# Shaping a minibinder for a DUF3791 protein

The target is a DUF3791 domain-containing protein from Schaedlerella.

Target sequence: MSKREQLMEYITQDVVAFLAEDRQLDFAEAMRIFYTSETYERILDEETGLYLEGAAYIYDILTTELDHGGLTQPEY

Starting minibinder: MSPKEERKEAVKNHARIWALAYIKLLIRKGKPATDELIRKGAKQILDFLQEMFGEDASGLSEEMVINSVRKAKAKAEQ

Modelled complex:
């Protein structure tokens, strides 16, 4: 397993748990929301470098997307 | 290992990851990981992985996911 894949696993575990707890969602719904989010798609794109960030940072991006109906793009 | 086998192995690894996430969720909610909740979580994980990964999830059984959740519980209790 690559280093990038390991970091993705750690981010995923925490973000889904944060989301489910904070929004009182079933685990399956939290999984679906994260895996279908624009935030997740950007983490997959190595050029963004988001997979290097901590789960709390990614969770802030995800919650912003969910609250405003879209991804807020950071500058490169 | 063939590309198809690699994808099937990756799905099993996802099951392990989601099992850990599920146990973390139970702990944060203050719920005990009873056999009932273990089986409920395992079913949710299996259903999601089958929906998202299709044929690549074909080697994953409910019992395998239940065992993954039990392992995650044991790890969290150490």
């Amino acid at each position: 397993m690559s280093k990038r894949e390991q970091l993705m696993e750690y981010i995923t575990q925490d973000v889904v748990a944060f989301l489910a707890e904070d929004r009182q969602l079933d685990f399956a719904e939290a999984m679906r929301i994260f895996y279908t989010s624009e935030t997740y798609e950007r983490i997959l794109d190595e050029e963004t470098g988001l997979y290097l960030e901590g789960a709390a940072y990614i969770y802030d991006i995800l919650t912003t997307e969910l609250d405003h109906g879209g991804l807020t793009q950071p500058e490169y | 290992m063939s590309p198809k086998e690699e994808r099937k192995e990756a799905v099993k690894n996802h099951a392990r990851i989601w099992a850990l996430a599920y146990i973390k969720l139970l702990i944060r909610k203050g719920k005990p990981a009873t056999d009932e909740l273990i089986r409920k979580g395992a079913k949710q994980i299996l259903d999601f992985l089958q929906e998202m990964f299709g044929e690549d999830a074909s080697g994953l059984s409910e019992e395998m996911v239940i065992n993954s959740v039990r392992k995650a519980k044991a790890k969290a209790e150490q």

Every complex here is a computed model, and every binding outcome is predicted rather than measured.

## Along the binder's helices

What happens with I17->T + K29->L, both on the binder's first helix? The modelled interaction gets stronger. Position 17 stays against target E9 but trades target Q13 for T12. Binder L29 rests on target E21, whereas the lysine only grazed target L25. Either substitution could be responsible, and both enter the baseline, the best design so far, on which the next is built.

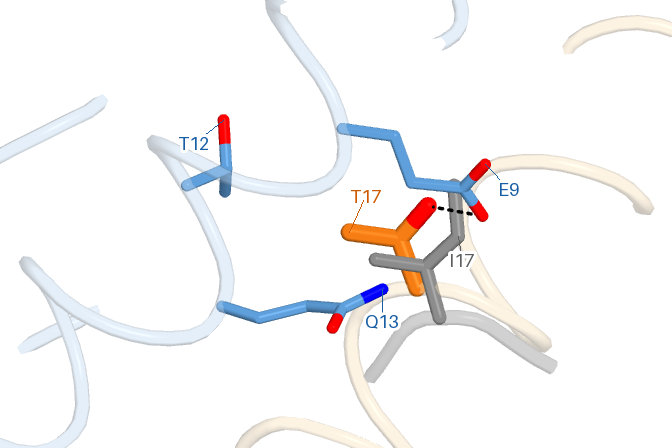
I17->T beside target E9, T12 and Q13, with the old side chain gray, the new one orange and target residues blue. These views use one predicted model apiece and draw its polar contacts as dashes; the text follows the consensus of the predictions, so the two can differ.

How does R16->H + F48->Y fare, spanning the first and second helices? It is predicted to be damaging, so the baseline stands. Histidine gives up the salt bridge to target E9, while tyrosine keeps target R32 but loses M31. The two costs cannot be separated here.

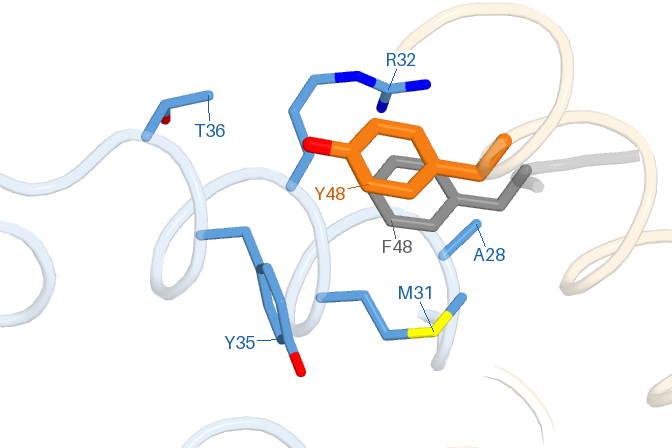
F48->Y with target M31, R32 and Y35.

What does L20->V do in the first helix? It strengthens the modelled interaction and joins the baseline. The shorter valine meets target Q13 as leucine did. Binder T17 gains contact with that glutamine, but binder K24 loses its hydrogen bond to it, and binder R16 loses its salt bridge to target E9. These contacts do not readily explain the gain.

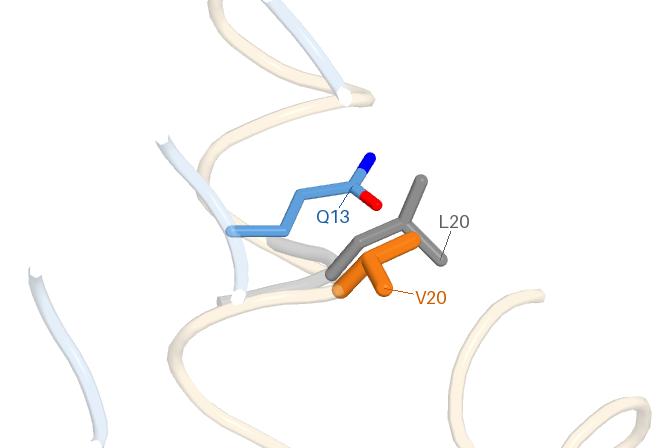
L20->V next to target Q13.

Does lengthening a first-helix amide with N13->Q matter? The prediction stays about level. Asparagine touches target M1, and glutamine also reaches target E9 and hydrogen bonds to it. The added bond brings no clear benefit, so asparagine stays.

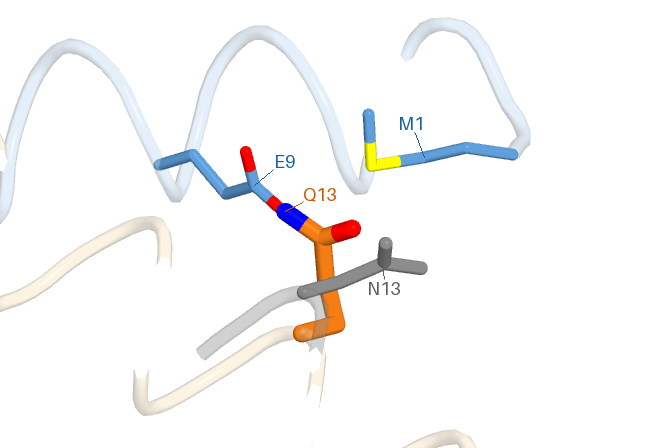
N13->Q near target M1 and E9.

What follows from E51->R, a charge reversal on the second helix? The modelled interaction gets weaker. Glutamate forms a salt bridge with target R32, whereas arginine finds no lasting partner, plausibly because like charges repel. The baseline keeps E51.

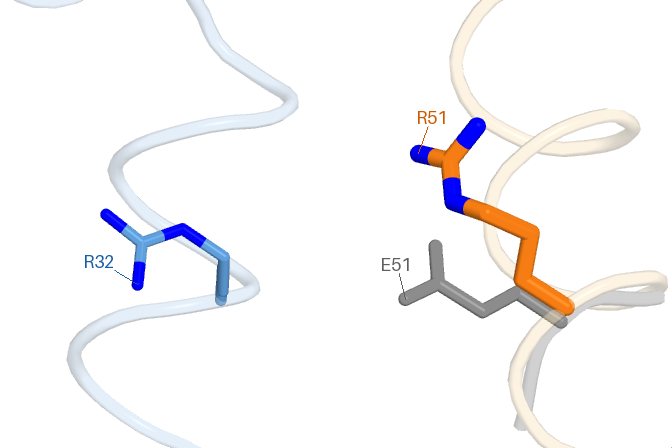
E51->R opposite target R32.

## Around target F27 and M31

And A21->I + F48->Y? This design is predicted to be severely damaging and is set aside. In the baseline, binder A21 lies against target Q13 and F27, and binder F48 against target M31 and R32. The altered binder cannot be placed reliably, so its contacts are unknown. Branched isoleucine may crowd alanine's space, although tyrosine also appeared in an earlier weakened design.

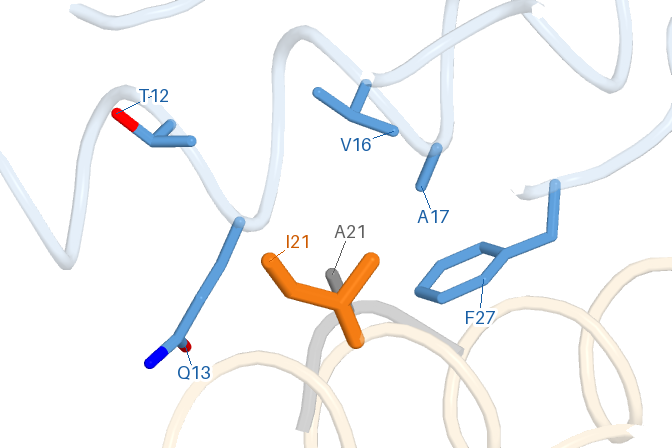
A21->I among target Q13, V16 and F27.

What comes of W18->L, in the first helix? The modelled interaction becomes much stronger, and leucine is carried forward. Tryptophan touches target F27, M31 and Y35 and hydrogen bonds to Y35; leucine retains only the packing against M31 and Y35. Meanwhile, binder H14 gains packing and a hydrogen bond with target Y35, and binder A21 reaches target V16, though binder T17 and R28 shed some contacts. Removing the bulky ring may let the helix settle more comfortably.

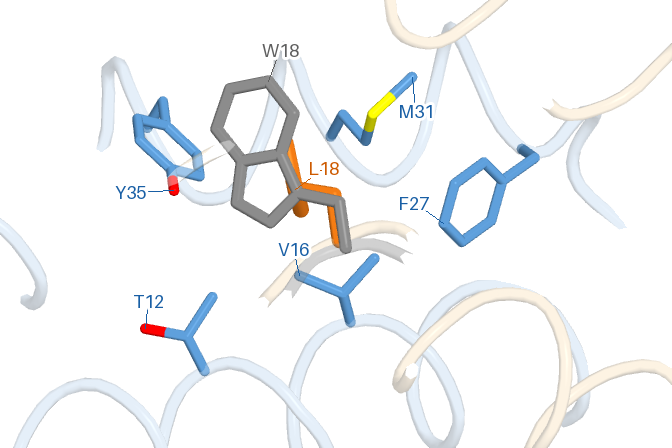
W18->L facing target F27, M31 and Y35.

## The flanks near target E21 and Y35

How does R28->Y perform, late in the first helix? It is predicted to be tolerated, leaving the baseline unchanged. Tyrosine loses the salt bridge to target E21 but still lies against target F18 and E21 and adds A17. Packing may compensate for the missing charge.

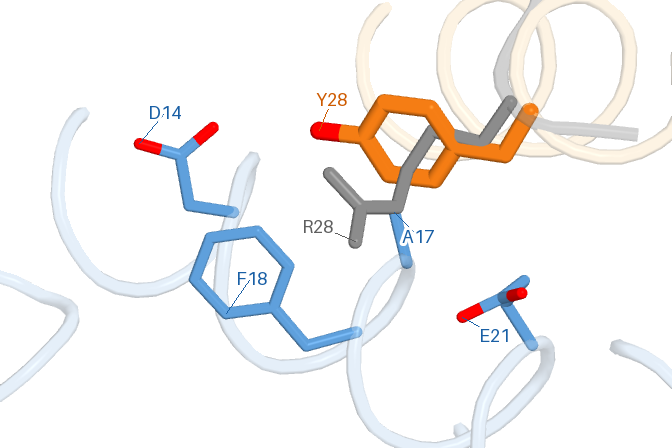
R28->Y alongside target A17, F18 and E21.

Earlier in that helix, what is the effect of H14->Q? Predicted binding hardly moves, and histidine stays. Glutamine reproduces both the packing and the hydrogen bond with target Y35, as its polar amide is well equipped to do.

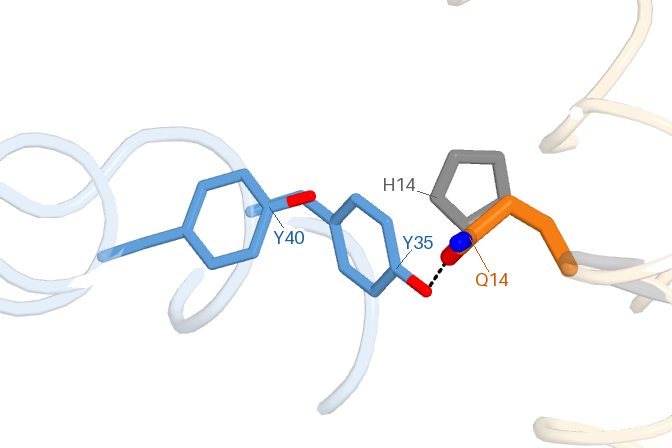
H14->Q beside target Y35 and Y40.

What about H14->A, which leaves just a methyl group? The modelled interaction holds steady, and the substitution is not adopted. Alanine has no persistent target contact, suggesting that histidine's hydrogen bond to target Y35 is dispensable and is unlikely to explain the gain from W18->L.

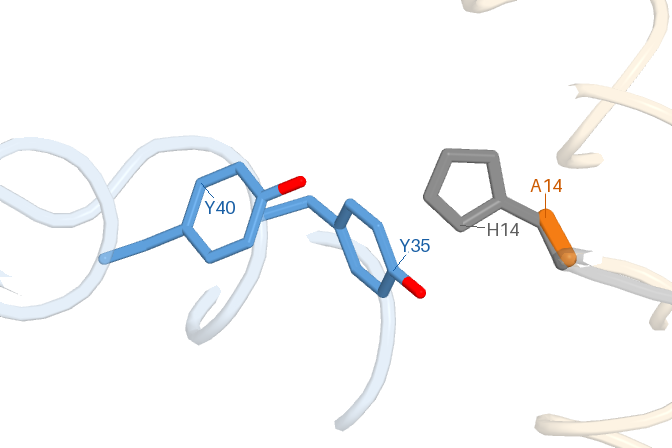
H14->A with target Y35 and Y40.

Does R28->Q shift the balance? Not appreciably in the prediction, so arginine remains. Glutamine replaces the salt bridge with hydrogen bonds to target E21 and the backbone of target A17, while losing touch with target F18. A neutral polar group appears to serve about as well here.

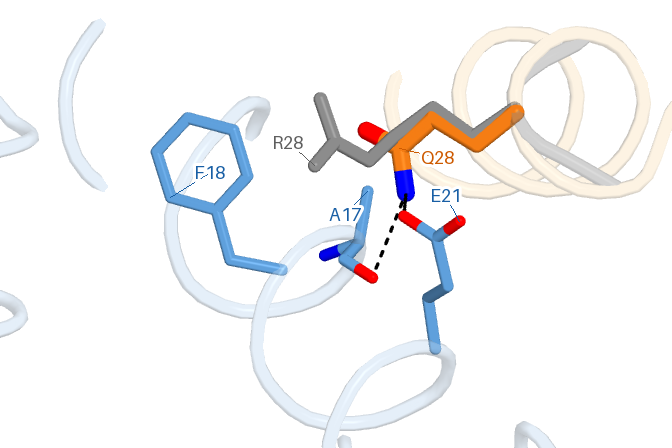
R28->Q near target A17, F18 and E21.

Suppose two positive residues trade places, as in K24->R + R28->K? The swap is predicted to be tolerated, without displacing the baseline. Binder R24 keeps the salt bridge to target D14, though not the packing against target Q13, and binder K28 keeps the bridge to target E21. Conserved charge pairing fits the similar result.

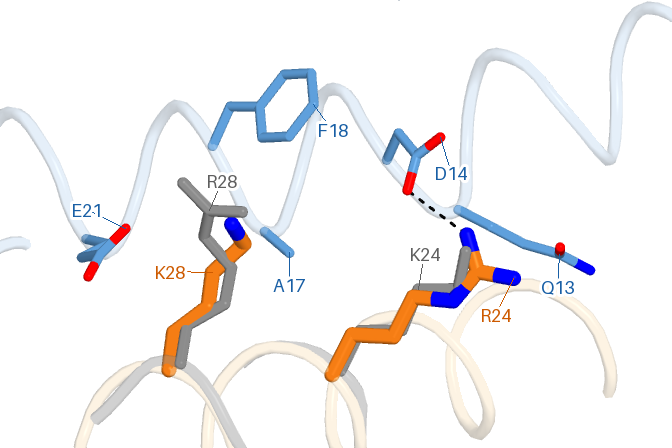
K24->R + R28->K with target Q13, D14, F18 and E21.

## Facing the target's N-terminal stretch and F27 region

How does the complex respond to T17->H + Y22->W in the first helix? The modelled interaction gets much weaker, and neither is kept. Histidine stays on target E9 but shifts from target T12 to Q13, while tryptophan meets target F27 as tyrosine did. Binder Q44 also loses its hydrogen bond to the backbone of target A28. Both replacements are larger, so crowding is plausible, but neither can be singled out.

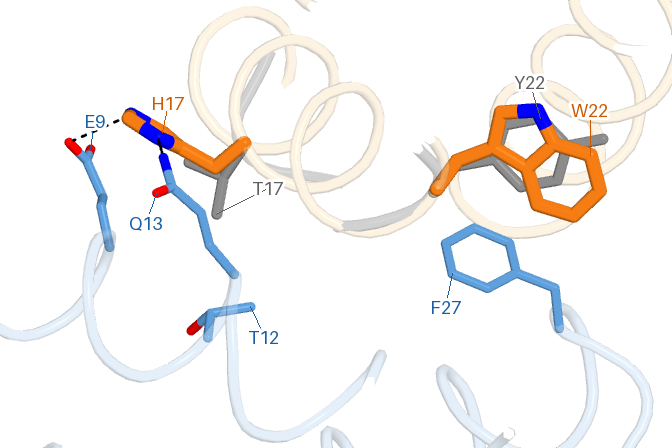
T17->H + Y22->W among target E9, T12, Q13 and F27.

What does a positive charge from N13->K bring? Little changes in predicted binding. Asparagine only brushes target M1 and E9, whereas lysine forms a salt bridge with target E5. Binder A21 loses target V16, perhaps offsetting any benefit, and the baseline stands.

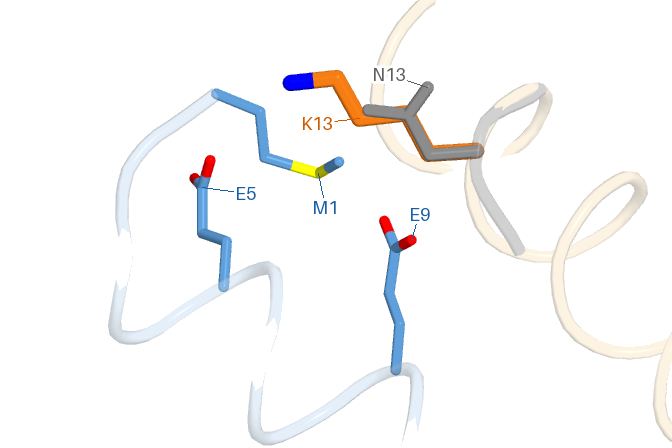
N13->K near target M1, E5 and E9.

On the second helix, where does Q44->L lead? It is predicted to be tolerated but is not taken up. Leucine cannot make glutamine's hydrogen bond to the backbone of target A28 and merely skims target F27, A28 and M31. Losing that bond alone therefore seems unlikely to explain the damage from T17->H + Y22->W.

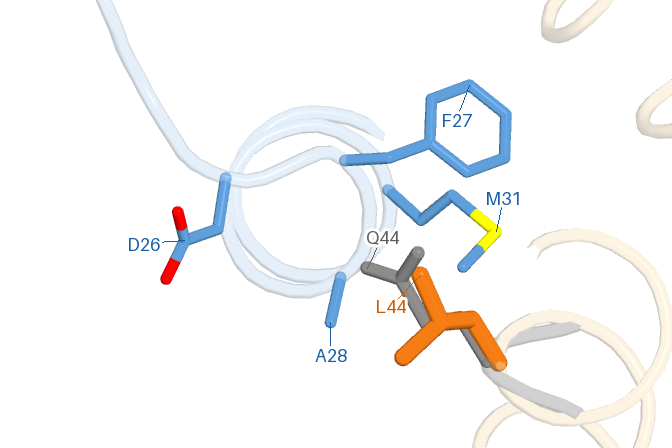
Q44->L beside target F27, A28 and M31.

How does N13->Q behave now that the baseline carries L18? Again the modelled interaction is about the same, and asparagine is retained. Glutamine turns glancing contacts with target M1 and E9 into packing and hydrogen bonds to E9, which may simply replace bonds to water.

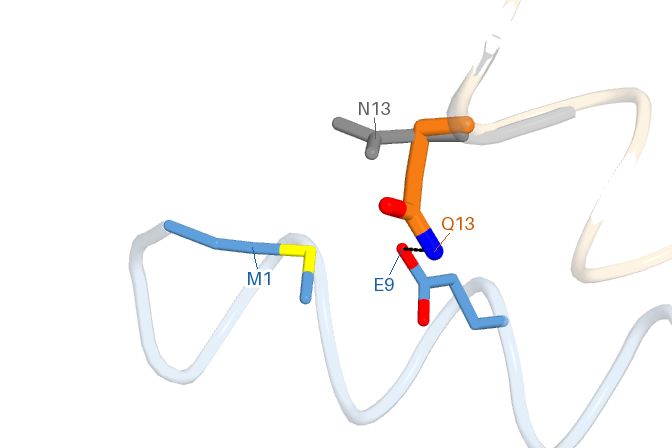
N13->Q with target M1 and E9.

What if L18->E puts an acid in place of a hydrophobic residue? The substitution is predicted to be tolerated, though leucine stays. Glutamate preserves contact with target M31 and Y35, adds F27 and hydrogen bonds to Y35. Its methylene groups may supply the packing while its tip finds a polar partner.

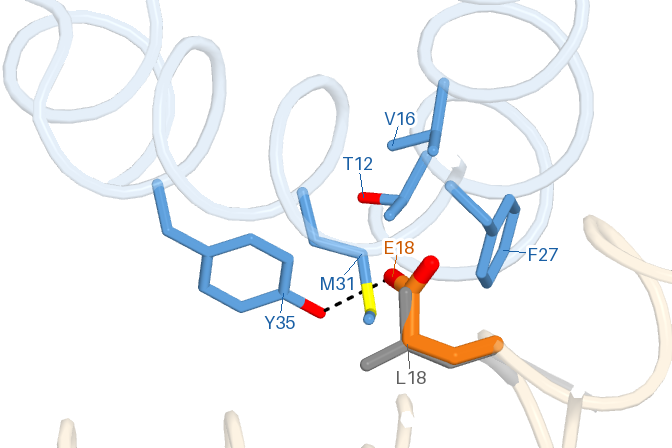
L18->E facing target F27, M31 and Y35.

And how does T17->I + L18->A compare? Predicted binding is close to that of the baseline, which is kept. Isoleucine touches target E9 and T12 just as threonine does, and alanine keeps target M31 while exchanging Y35 for F27. Although paired, this result fits the idea that shedding tryptophan's bulk matters more than having leucine.

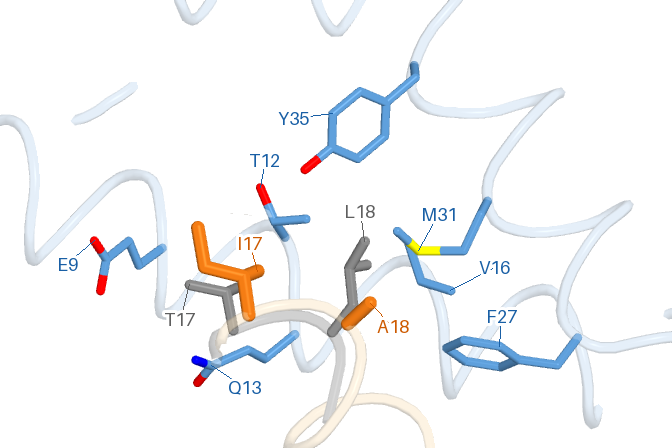
T17->I + L18->A with target E9, T12, F27, M31 and Y35.

## The whole interface

The best design carries I17->T + W18->L + L20->V + K29->L, and its modelled interaction is far stronger than that of the start.

Final sequence: MSPKEERKEAVKNHARTLAVAYIKLLIRLGKPATDELIRKGAKQILDFLQEMFGEDASGLSEEMVINSVRKAKAKAEQ

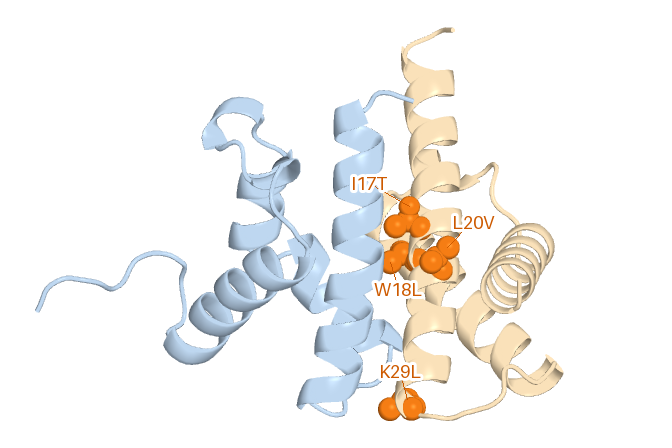
The final complex, with the target pale blue, the binder pale orange and side chains that differ from the start as orange spheres.

The predictions favor compact side chains in the middle of the binder's contact helix: valine over leucine at 20, and something smaller than tryptophan at 18. In the favored model, binder L18, A21, Y22, L25, I45, F48 and F53 cover the largely hydrophobic surface around target F27, M31 and Y35. Binder T17 and L29, favored as a pair, pack on either side.

Around that core, the predictions favor glutamate over arginine at binder 51, opposite target R32. Binder 24 pairs a positive charge with target D14, though its necessity is untested. Binder positions 13, 14, 28 and 44 are permissive, and new polar bonds there bring no clear predicted gain. Besides E51->R, the changes to avoid are R16->H + F48->Y and especially A21->I + F48->Y and T17->H + Y22->W, both of which add bulk near the center of the interface.